User: The target is a DUF7660 domain-containing protein from Eubacteriales, possibly one domain of a longer chain. The binder is an 88-residue minibinder.
Target sequence: MENPVEQINNIANMDDFLNFVVRLAMDSKEHPEEWANTTITDYLGQMASWVDDCSVFDDTVDWEKVDYKTFAKILYMGKIYE
Starting binder sequence: SRKERRRRLFDSIKVRVREIARERGASPEQLKGLMRGFVAAKEATAGSPDLVERFHRAVQRARTIREARRALAEYRRLGEEDLARRAR

Predicted starting complex, target first:
Amino acid sequence: MENPVEQINNIANMDDFLNFVVRLAMDSKEHPEEWANTTITDYLGQMASWVDDCSVFDDTVDWEKVDYKTFAKILYMGKIYE
Amino acid sequence: SRKERRRRLFDSIKVRVREIARERGASPEQLKGLMRGFVAAKEATAGSPDLVERFHRAVQRARTIREARRALAEYRRLGEEDLARRAR
């Protein structure tokens, strides 16, 4: 998946978010070897783990009103967080 | 498995970091710094099993907030250097 952090940072609206999600879904099929978490349980668990860890220190994010950028980051971290 | 072991080591590191913070009475700001350091070091070392093993041992040996913070920073740096080396 090419430049995911850049795409996430450029999300400005719902359409940008949906495009990212579709791209991430296709990435799971096309490049499964790049995924740290390949079961639904592992993927969701590591999304939650990252939010739990990151919310301790990241005061730039309103964790009670997650925007599309943050939502996309959470979904991406389900792929790579270990 | 290898993935399962790596996850166990990272969980153990996190538990130890929080234990040190609790036992040493870390301020909210110190806890934030420790967790920021943990997440950064975890991300940097995840691709290298040897670094994850060494990271685990270093954090397990730490007894103070300063020692824990130093171990986290060291392994972030080593992990980042290793990632840079692999990308070349």
């Amino acid at each position: 998946m090419e430049n995911p952090v850049e795409q996430i940072n450029n999300i400005a609206n719902m359409d940008d978010f949906l495009n990212f999600v579709v791209r991430l879904a296709m990435d799971s099929k096309e490049h499964p070897e790049e995924w740290a978490n390949t079961t639904i349980t592992d993927y969701l668990g590591q999304m939650a783990s990252w939010v739990d860890d990151c919310s301790v220190f990241d005061d730039t994010v309103d964790w009670e009103k997650v925007d599309y950028k943050t939502f996309a980051k959470i979904l991406y971290m389900g792929k790579i967080y270990e | 498995s290898r993935k399962e072991r790596r996850r166990r080591l990272f969980d153990s590191i996190k538990v130890r970091v929080r234990e040190i913070a609790r036992e040493r009475g870390a301020s909210p700001e110190q806890l934030k710094g420790l967790m920021r350091g943990f997440v950064a070091a975890k991300e940097a070392t995840a691709g290298s099993p040897d670094l994850v093993e060494r990271f685990h041992r270093a954090v397990q040996r730490a007894r103070t907030i300063r020692e824990a913070r130093r171990a986290l920073a060291e392994y972030r740096r080593l992990g980042e250097e290793d990632l840079a080396r692999r990308a070349r």
What does the site look like?

Expert: It is a largely acidic surface with a greasy edge. Target helices supply Asp42, Gln46, Ser49, Asp52, Asp53 and Cys54, and loops add Ala36, Asn37, Val56, Phe57, Tyr81 and Glu82. The binder lays two helices there. Helix 1 brings Lys3, Arg6, Arg7, Phe10 and Lys14, and helix 2 brings Lys32, Met35, Arg36, Val39 and Lys42. All the structures, and every gain, loss or tie described here, are computed estimates, not measurements, so whether any design really binds is unknown.

User: Take R18H+E43Q first. I'm tempted to drop this mutant from the panel. Would that mean missing a better binder?

Expert: In the starting design, Arg18 on helix 1 only grazes the target's Val56, and Glu43 on helix 2 has no steady contact. Yes, keep it: it is predicted to bind better, and it becomes the best design so far. Gln43 now rests against the target's Tyr81, while His18 touches nothing steadily. Losing a negative charge beside an acidic surface may help, but the two mutations came together, so neither can be credited alone.

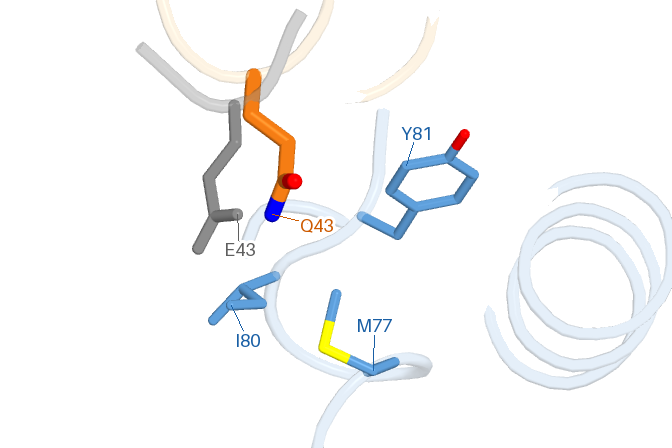
E43Q in close-up, with the old side chain in gray, the new one in orange and the target's Met77, Ile80 and Tyr81 in blue. Here and below, any dashes link polar atoms that lie close in one sampled model; the description keeps to bonds found in a majority of the models.

User: Is the K14S+K32E+Q43E mutant a stronger binder?

Expert: Lys14 forms salt bridges with the target's Asp52 and Asp53. Lys32 lies on Phe57 and pairs with Asp59, and Gln43 rests on Tyr81. No, it's predicted to be a far weaker binder, so the best design so far stays. The model finds no trustworthy placement for this mutant, so there are no new contacts to read. The likely problem is charge: two lysines are lost and two acids added facing an acidic target.

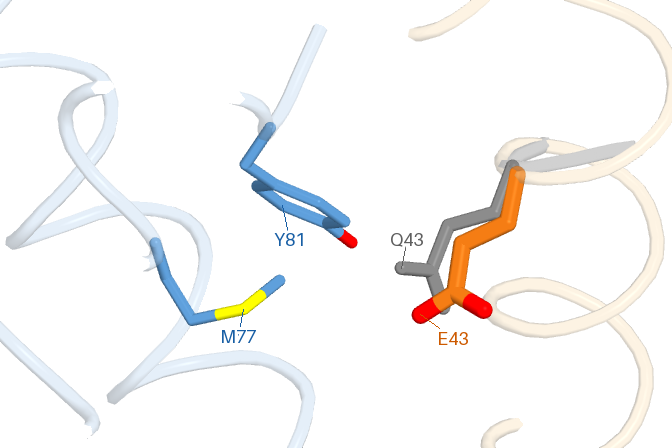
Q43E, laid onto the earlier design's pose, near the target's Met77 and Tyr81.

User: What consequence does R7N+K42S+Q43Y have for binding to the target?

Expert: Arg7 is busy in the best design so far, with a hydrogen bond to the target's Asn37, a salt bridge to Asp42 and packing on Asp42 and Gln46. Lys42 packs on Tyr81 and Glu82 and hydrogen-bonds to Glu82's backbone, and Gln43 rests on Tyr81. Binding is predicted to become much weaker, and the mutant is set aside. Its position on the target can't be modelled with confidence. Losing two positive charges at once may be part of the reason, though the three mutations can't be separated.

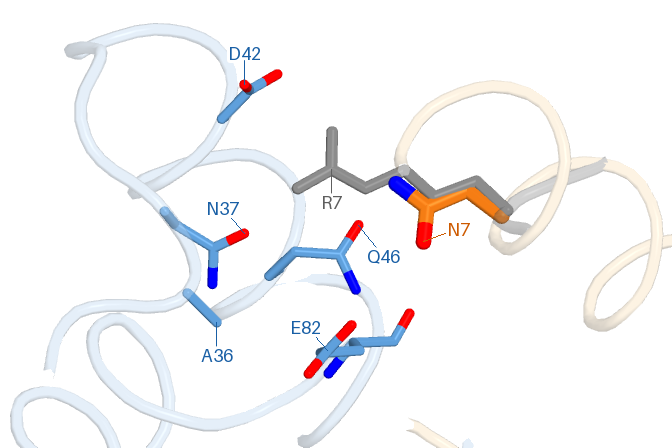
R7N, laid onto the earlier design's pose, with the target's Ala36, Asn37, Asp42, Gln46 and Glu82.

User: Now R7N by itself. Tell me whether this mutant gains or loses affinity for the target.

Expert: The same Arg7 contacts with Asn37, Asp42 and Gln46 are at stake. It is predicted to lose a great deal of affinity, so the design without it stays in front. Asn7 merely grazes the target's Gln46 and Glu82. Nearby, Lys3 picks up a hydrogen bond to Asn37, Arg6 packs on Glu82 and Lys42 bonds to Ser49, evidently without making up the difference. In this background, the shorter, uncharged side chain probably gives up too much.

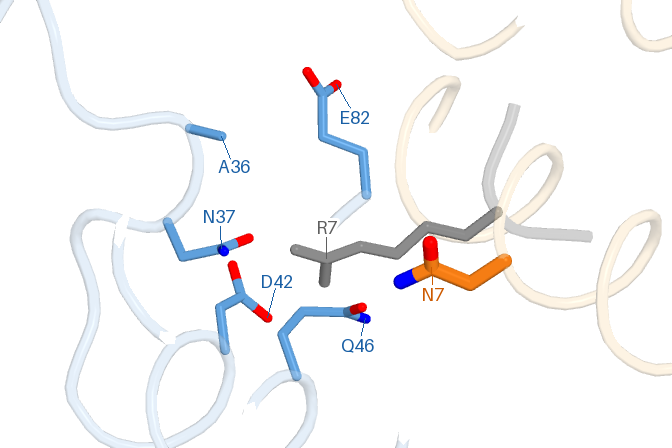
R7N beside the target's Ala36, Asn37, Asp42, Gln46 and Glu82.

User: May I ask whether the F38I mutant is predicted to bind the target less or more avidly than the best design so far?

Expert: Phe38, on helix 2, has only a glancing contact with the target's Asp53. Less avidly, by a wide margin, according to the prediction, so it isn't carried forward. Ile38 has no steady contact. Elsewhere, Arg7 loses its hydrogen bond to Asn37 and its packing on Gln46, and Phe10 comes off Glu82, although Arg6 gains contacts with Glu82. Phe38's own slight contact doesn't explain so large a drop; perhaps the aromatic ring matters for how the helices sit.

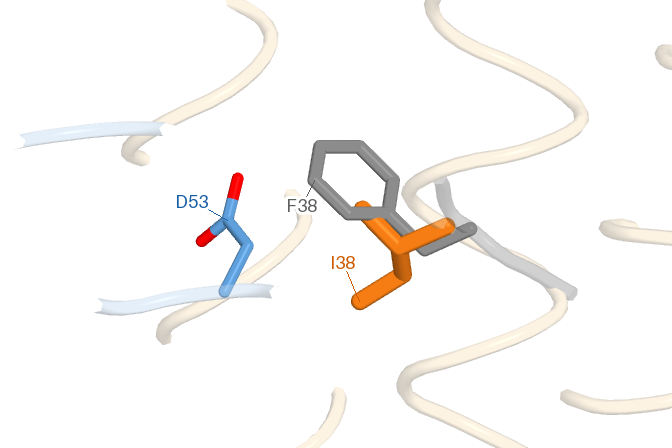
F38I and the target's Asp53.

User: Is L31I+M35I a stronger or weaker binder than the best design so far?

Expert: Both residues are on helix 2. Leu31 packs on the target's Val56, and Met35 covers Asp53 and Val56. Weaker, the model predicts, though not drastically, and the mutant is dropped. Ile35 keeps those contacts and adds Phe57, but Ile31 now only skims Val56. All these side chains are greasy, so shape is the likelier issue; which mutation costs more is unclear.

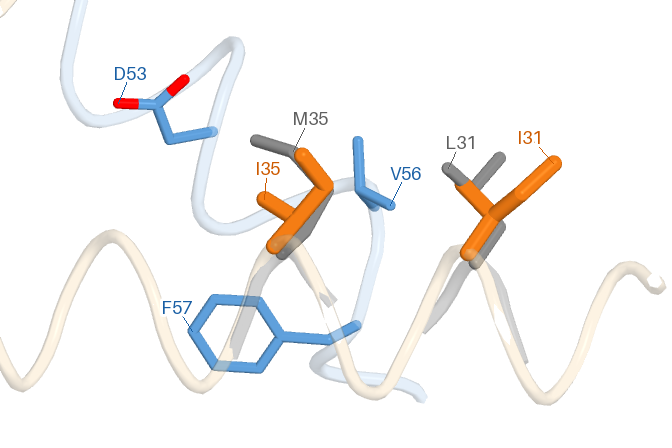
L31I and M35I with the target's Asp53, Val56 and Phe57.

User: I'm tempted to drop R76Q from the panel. Would that mean missing a better binder?

Expert: Arg76 sits on helix 4 and has no steady contact with the target. No, it is predicted to bind about the same, so the best design so far doesn't change. Gln76 makes no contact either, which fits a position away from the interface.

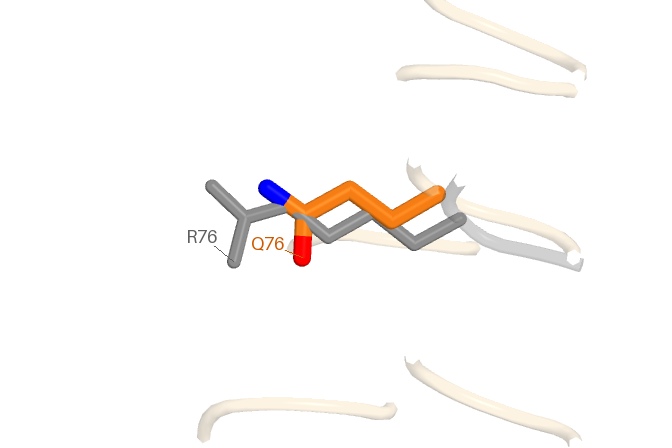
R76Q, with no target residue close enough to be drawn.

User: Is the M35L+A46Q mutant a stronger binder?

Expert: Met35 packs on the target's Asp53 and Val56, and Ala46, further along helix 2, packs on Glu82. No, it's a much weaker binder by prediction, and it goes no further. The model can't place it reliably, so the contacts don't explain the loss. The larger Gln46 may crowd its spot, or Leu35 may fit less well than methionine; the pair can't be untangled.

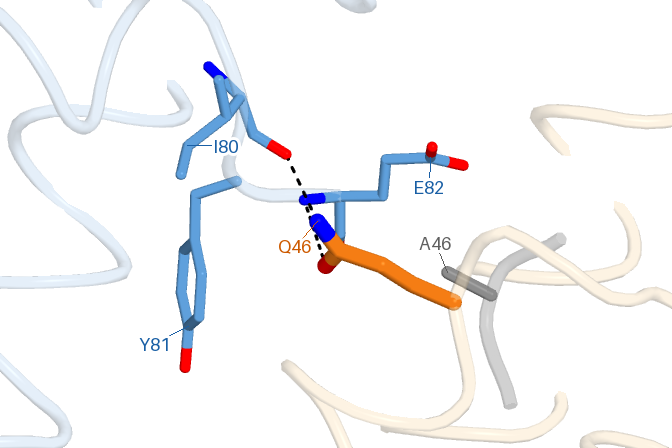
A46Q near the target's Ile80, Tyr81 and Glu82.

User: What consequence does K3H+K32Y+A46Y have for binding?

Expert: Lys3 hydrogen-bonds to the backbone of the target's Ala36 and pairs with Asp42. Lys32 packs on Phe57 and pairs with Asp59, and Ala46 sits against Glu82. Binding is expected to become far weaker, so the mutant is left behind. No dependable arrangement emerges for it. Two lysines that face acids are gone, which probably hurts, but the share of each mutation is unknown.

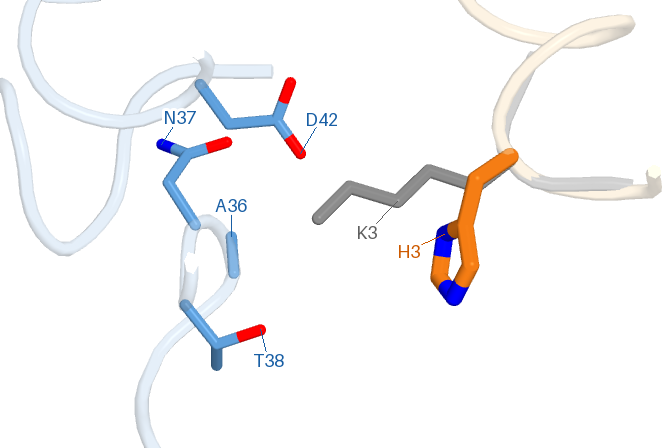
K3H, laid onto the earlier design's pose, with the target's Ala36, Asn37, Thr38 and Asp42.

User: Tell me whether the G47R mutant gains or loses affinity for the target.

Expert: Gly47 is in a loop and has no steady contact with the target. Neither: predicted affinity is essentially unchanged, and the best design so far is kept. Arg47 just reaches the target's Glu82. The charges are opposite, but so slight a contact probably adds little.

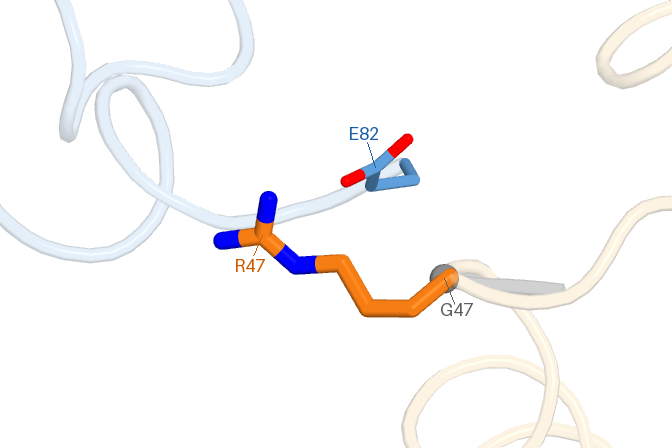
G47R and the target's Glu82.

User: May I ask whether R7E+L31R+K42S is predicted to bind less or more avidly than the best design so far?

Expert: Arg7 holds the target's Asn37, Asp42 and Gln46, Leu31 packs on Val56, and Lys42 works against Tyr81 and Glu82. Far less avidly, the model predicts, so this mutant is not adopted. It has no reliable modelled position on the target. Glu7 would put a negative charge where Arg7 met Asp42, a likely source of repulsion, though the other two mutations may matter as much.

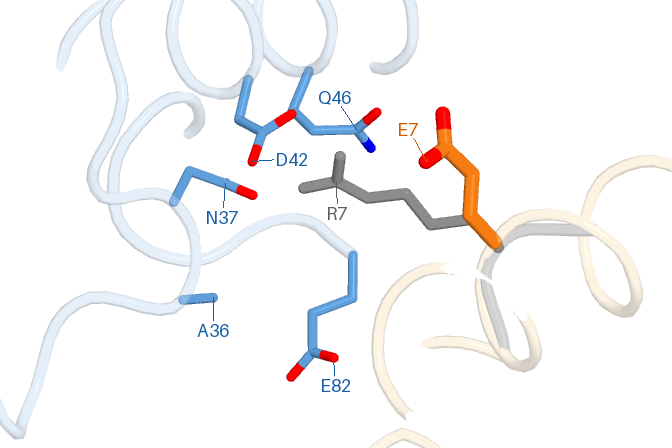
R7E, laid onto the earlier design's pose, with the target's Ala36, Asn37, Asp42, Gln46 and Glu82.

User: Is K3L+K14S a stronger or weaker binder than the best design so far?

Expert: Lys3 reaches Ala36's backbone and Asp42, while Lys14 bridges to Asp52 and Asp53, all on the target. Much weaker, by prediction, and the mutant is passed over. Again, the modelled complex is too uncertain to read. Both mutations remove a positive charge that faced acids, which is the simplest explanation.

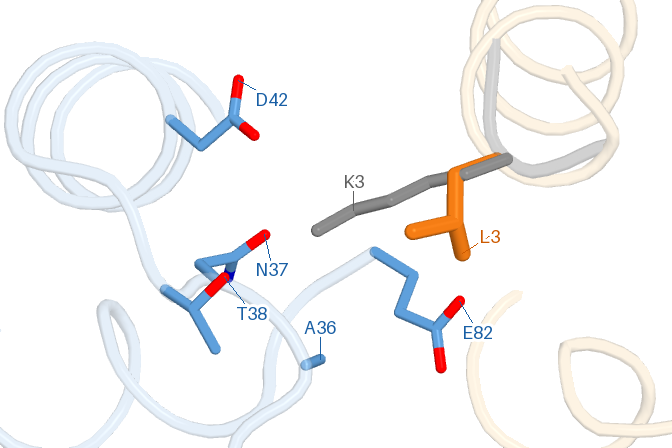
K3L, laid onto the earlier design's pose, with the target's Ala36, Asn37, Thr38, Asp42 and Glu82.

User: R7N comes back here as R7N+A46K+R66E. I'm tempted to drop it. Would that mean missing a better binder?

Expert: Arg7 has its contacts with the target's Asn37, Asp42 and Gln46, Ala46 packs on Glu82, and Arg66 on helix 4 touches nothing steadily. Yes, keep it: it is predicted to bind better, and it becomes the best design so far. Asn7 and Lys46 make only light contacts, with Gln46 and Glu82 respectively, and Glu66 makes none. Lys3 gains a hydrogen bond to Asn37, Arg6 packs on Glu82 and Met35 reaches Phe57, while Phe10 and Lys42 let go of Glu82. R7N alone was predicted to be harmful, so its effect seems to depend on its partners. Lys46's positive charge near Glu82 may help, but nothing isolates it.

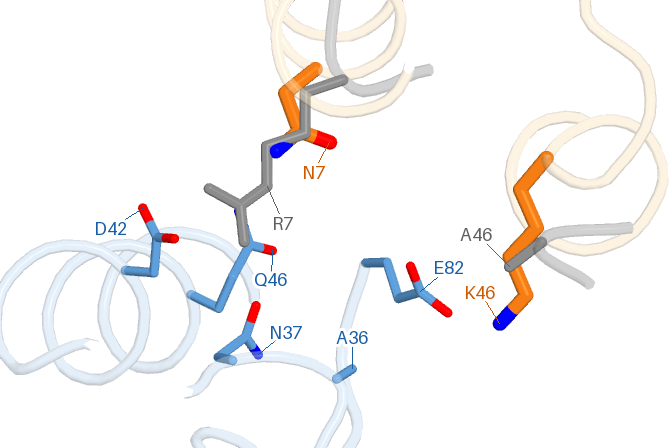
R7N and A46K with the target's Ala36, Asn37, Asp42, Gln46 and Glu82.

User: Is the K3R mutant a stronger binder?

Expert: Lys3 now hydrogen-bonds to Ala36's backbone and to Asn37 on the target. No, it is predicted to bind about as well, so Lys3 stays. Arg3 keeps both bonds and adds a salt bridge to Glu82. The positive charge is retained, which probably explains why so little changes.

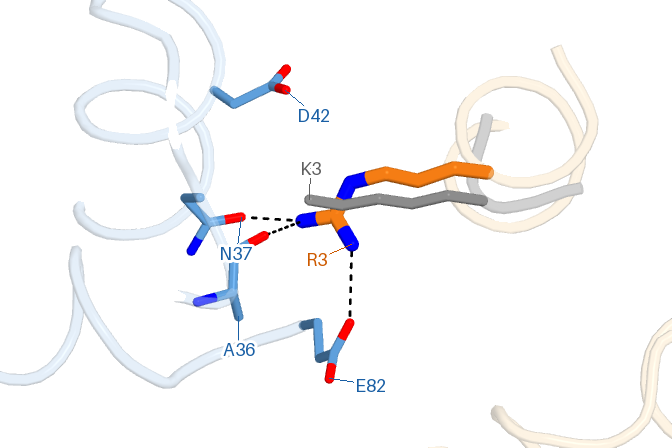
K3R near the target's Ala36, Asn37, Asp42 and Glu82.

User: What consequence does R6H+K14S have for binding?

Expert: Arg6 packs on the target's Glu82 and forms a salt bridge with it, and Lys14 pairs with Asp52 and Asp53. Binding is predicted to become far weaker, and the mutant is rejected. The model offers no convincing placement. Weakening positive charge at two acidic contacts is a plausible cause, with the blame unassigned.

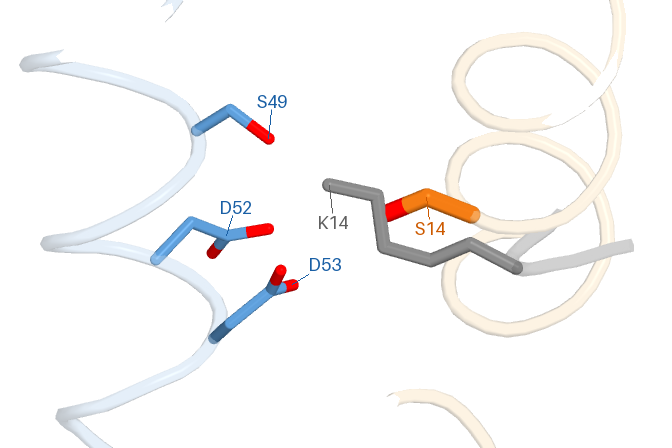
K14S with the target's Ser49, Asp52 and Asp53.

User: Tell me whether K14R, on its own, gains or loses affinity for the target.

Expert: Lys14 bridges to both Asp52 and Asp53 of the target. It is predicted to lose affinity, and by a lot, so Lys14 is retained. Arg14 keeps the salt bridge to Asp53 but not the one to Asp52, even as Phe38 gains packing on Asp53. The charge is unchanged, so the bulkier arginine head probably fits less well here.

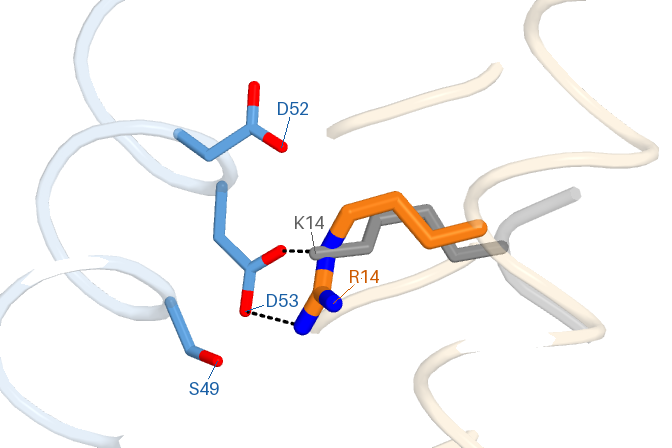
K14R with the target's Ser49, Asp52 and Asp53.

User: May I ask whether K14A+K32Y+R36E is predicted to bind less or more avidly than the best design so far?

Expert: Lys14 pairs with Asp52 and Asp53, while Lys32 and Arg36 both pack on Phe57 of the target. Far less avidly, by prediction, so nothing is carried over. No new contacts can be read with confidence. Three positive charges disappear and a negative one arrives, probably a poor match for an acidic surface.

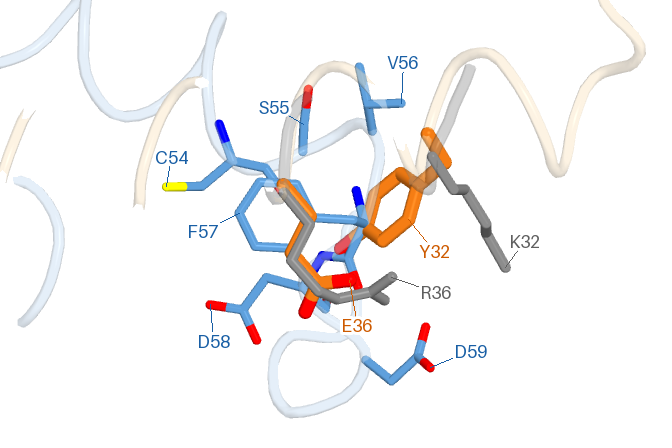
K32Y and R36E, laid onto the earlier design's pose, with the target's Cys54, Ser55, Val56, Phe57, Asp58 and Asp59.

User: Is K32R+K46V a stronger or weaker binder than the best design so far?

Expert: Lys32 packs on the target's Phe57, and Lys46 lightly touches Glu82. Much weaker, the model predicts, and the mutant is discarded. Yet Arg32 packs on both Val56 and Phe57, and Val46 packs on Glu82. Met35 loses Phe57, and Lys42 and Gln43 trade some contacts for others around Tyr81 and Glu82. These changes don't clearly explain the size of the loss; giving up Lys46's charge may contribute.

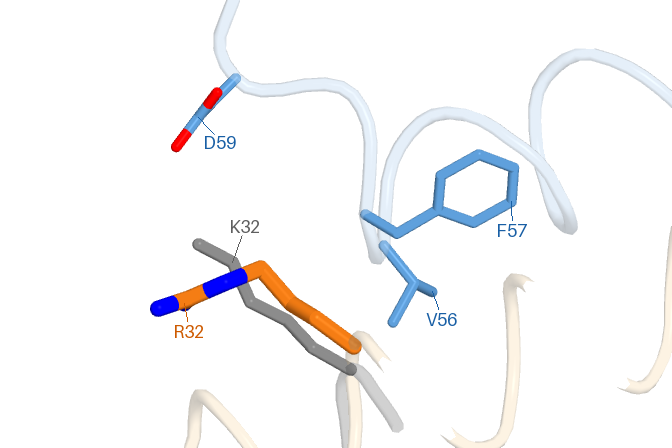
K32R near the target's Val56, Phe57 and Asp59.

User: H18R puts arginine back at position 18. I'm tempted to drop it. Would that mean missing a better binder?

Expert: His18 has no steady contact with the target. Yes, keep it: predicted binding improves, and this mutant becomes the best design so far. Arg18 forms a salt bridge with the target's Asp52 and a hydrogen bond to its backbone. Val39 also gains Cys54 and Lys46 packs on Glu82, while Lys42 loses a hydrogen bond to Tyr81. A long, positive side chain meeting an acid is the likely reason.

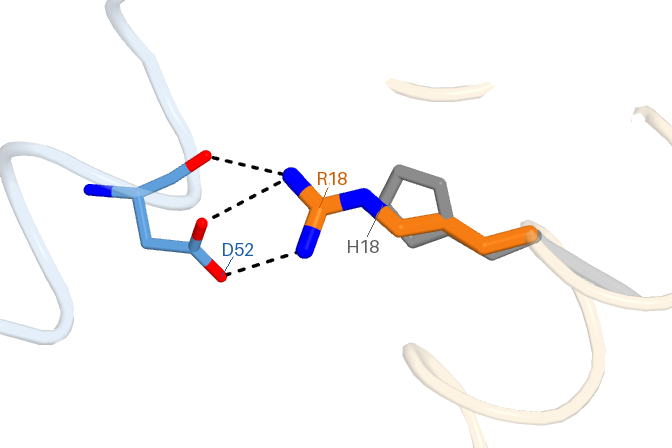
H18R and the target's Asp52.

User: Which design is best overall?

Expert: That last mutant, predicted to bind far better than the starting design. It differs from the start by R7N, E43Q, A46K and R66E, since position 18 is arginine again.
Final binder sequence: SRKERRNRLFDSIKVRVREIARERGASPEQLKGLMRGFVAAKQATKGSPDLVERFHRAVQRARTIEEARRALAEYRRLGEEDLARRAR

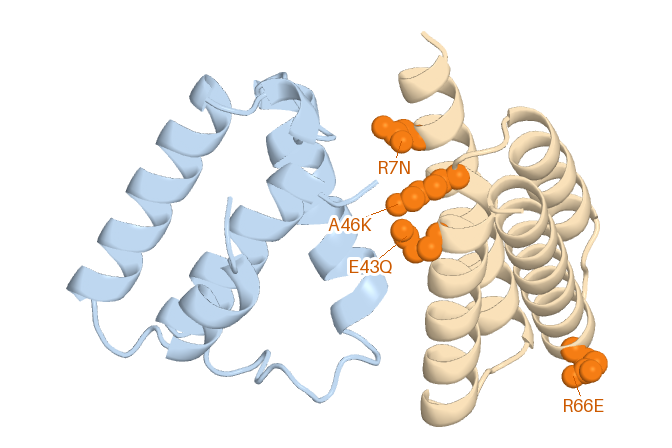
The whole final complex, with the target in pale blue, the binder in pale orange and the side chains that differ from the start as orange spheres.

User: So what does this target want from a binder?

Expert: The predictions favor positive side chains on helix 1 facing the target's acids. Lys14, between Asp52 and Asp53, is the clearest case: even arginine is predicted to be much worse. Position 3 accepts lysine or arginine, and Arg18 suits Asp52. Arg6 is best left alone at Glu82, though it was changed only alongside Lys14. Position 7 depends on context: asparagine looks harmful alone but acceptable with A46K and R66E.

On helix 2, the predictions favor keeping Leu31 and Met35 against Val56 and Phe57, and Phe38 despite its slight contact. Lys32 and Arg36 beside Phe57, and Lys42 near Tyr81, also look worth keeping, but they were only tested in combinations. Gln43 and Lys46 belong to the best design, without proof that either helps by itself.

What to avoid is adding acids to this face or swapping its lysines for uncharged residues, since every mutant that did so at the contact positions is predicted to be far worse, though nearly always with several mutations at once. Positions away from the target, such as 76, seem to offer little to gain.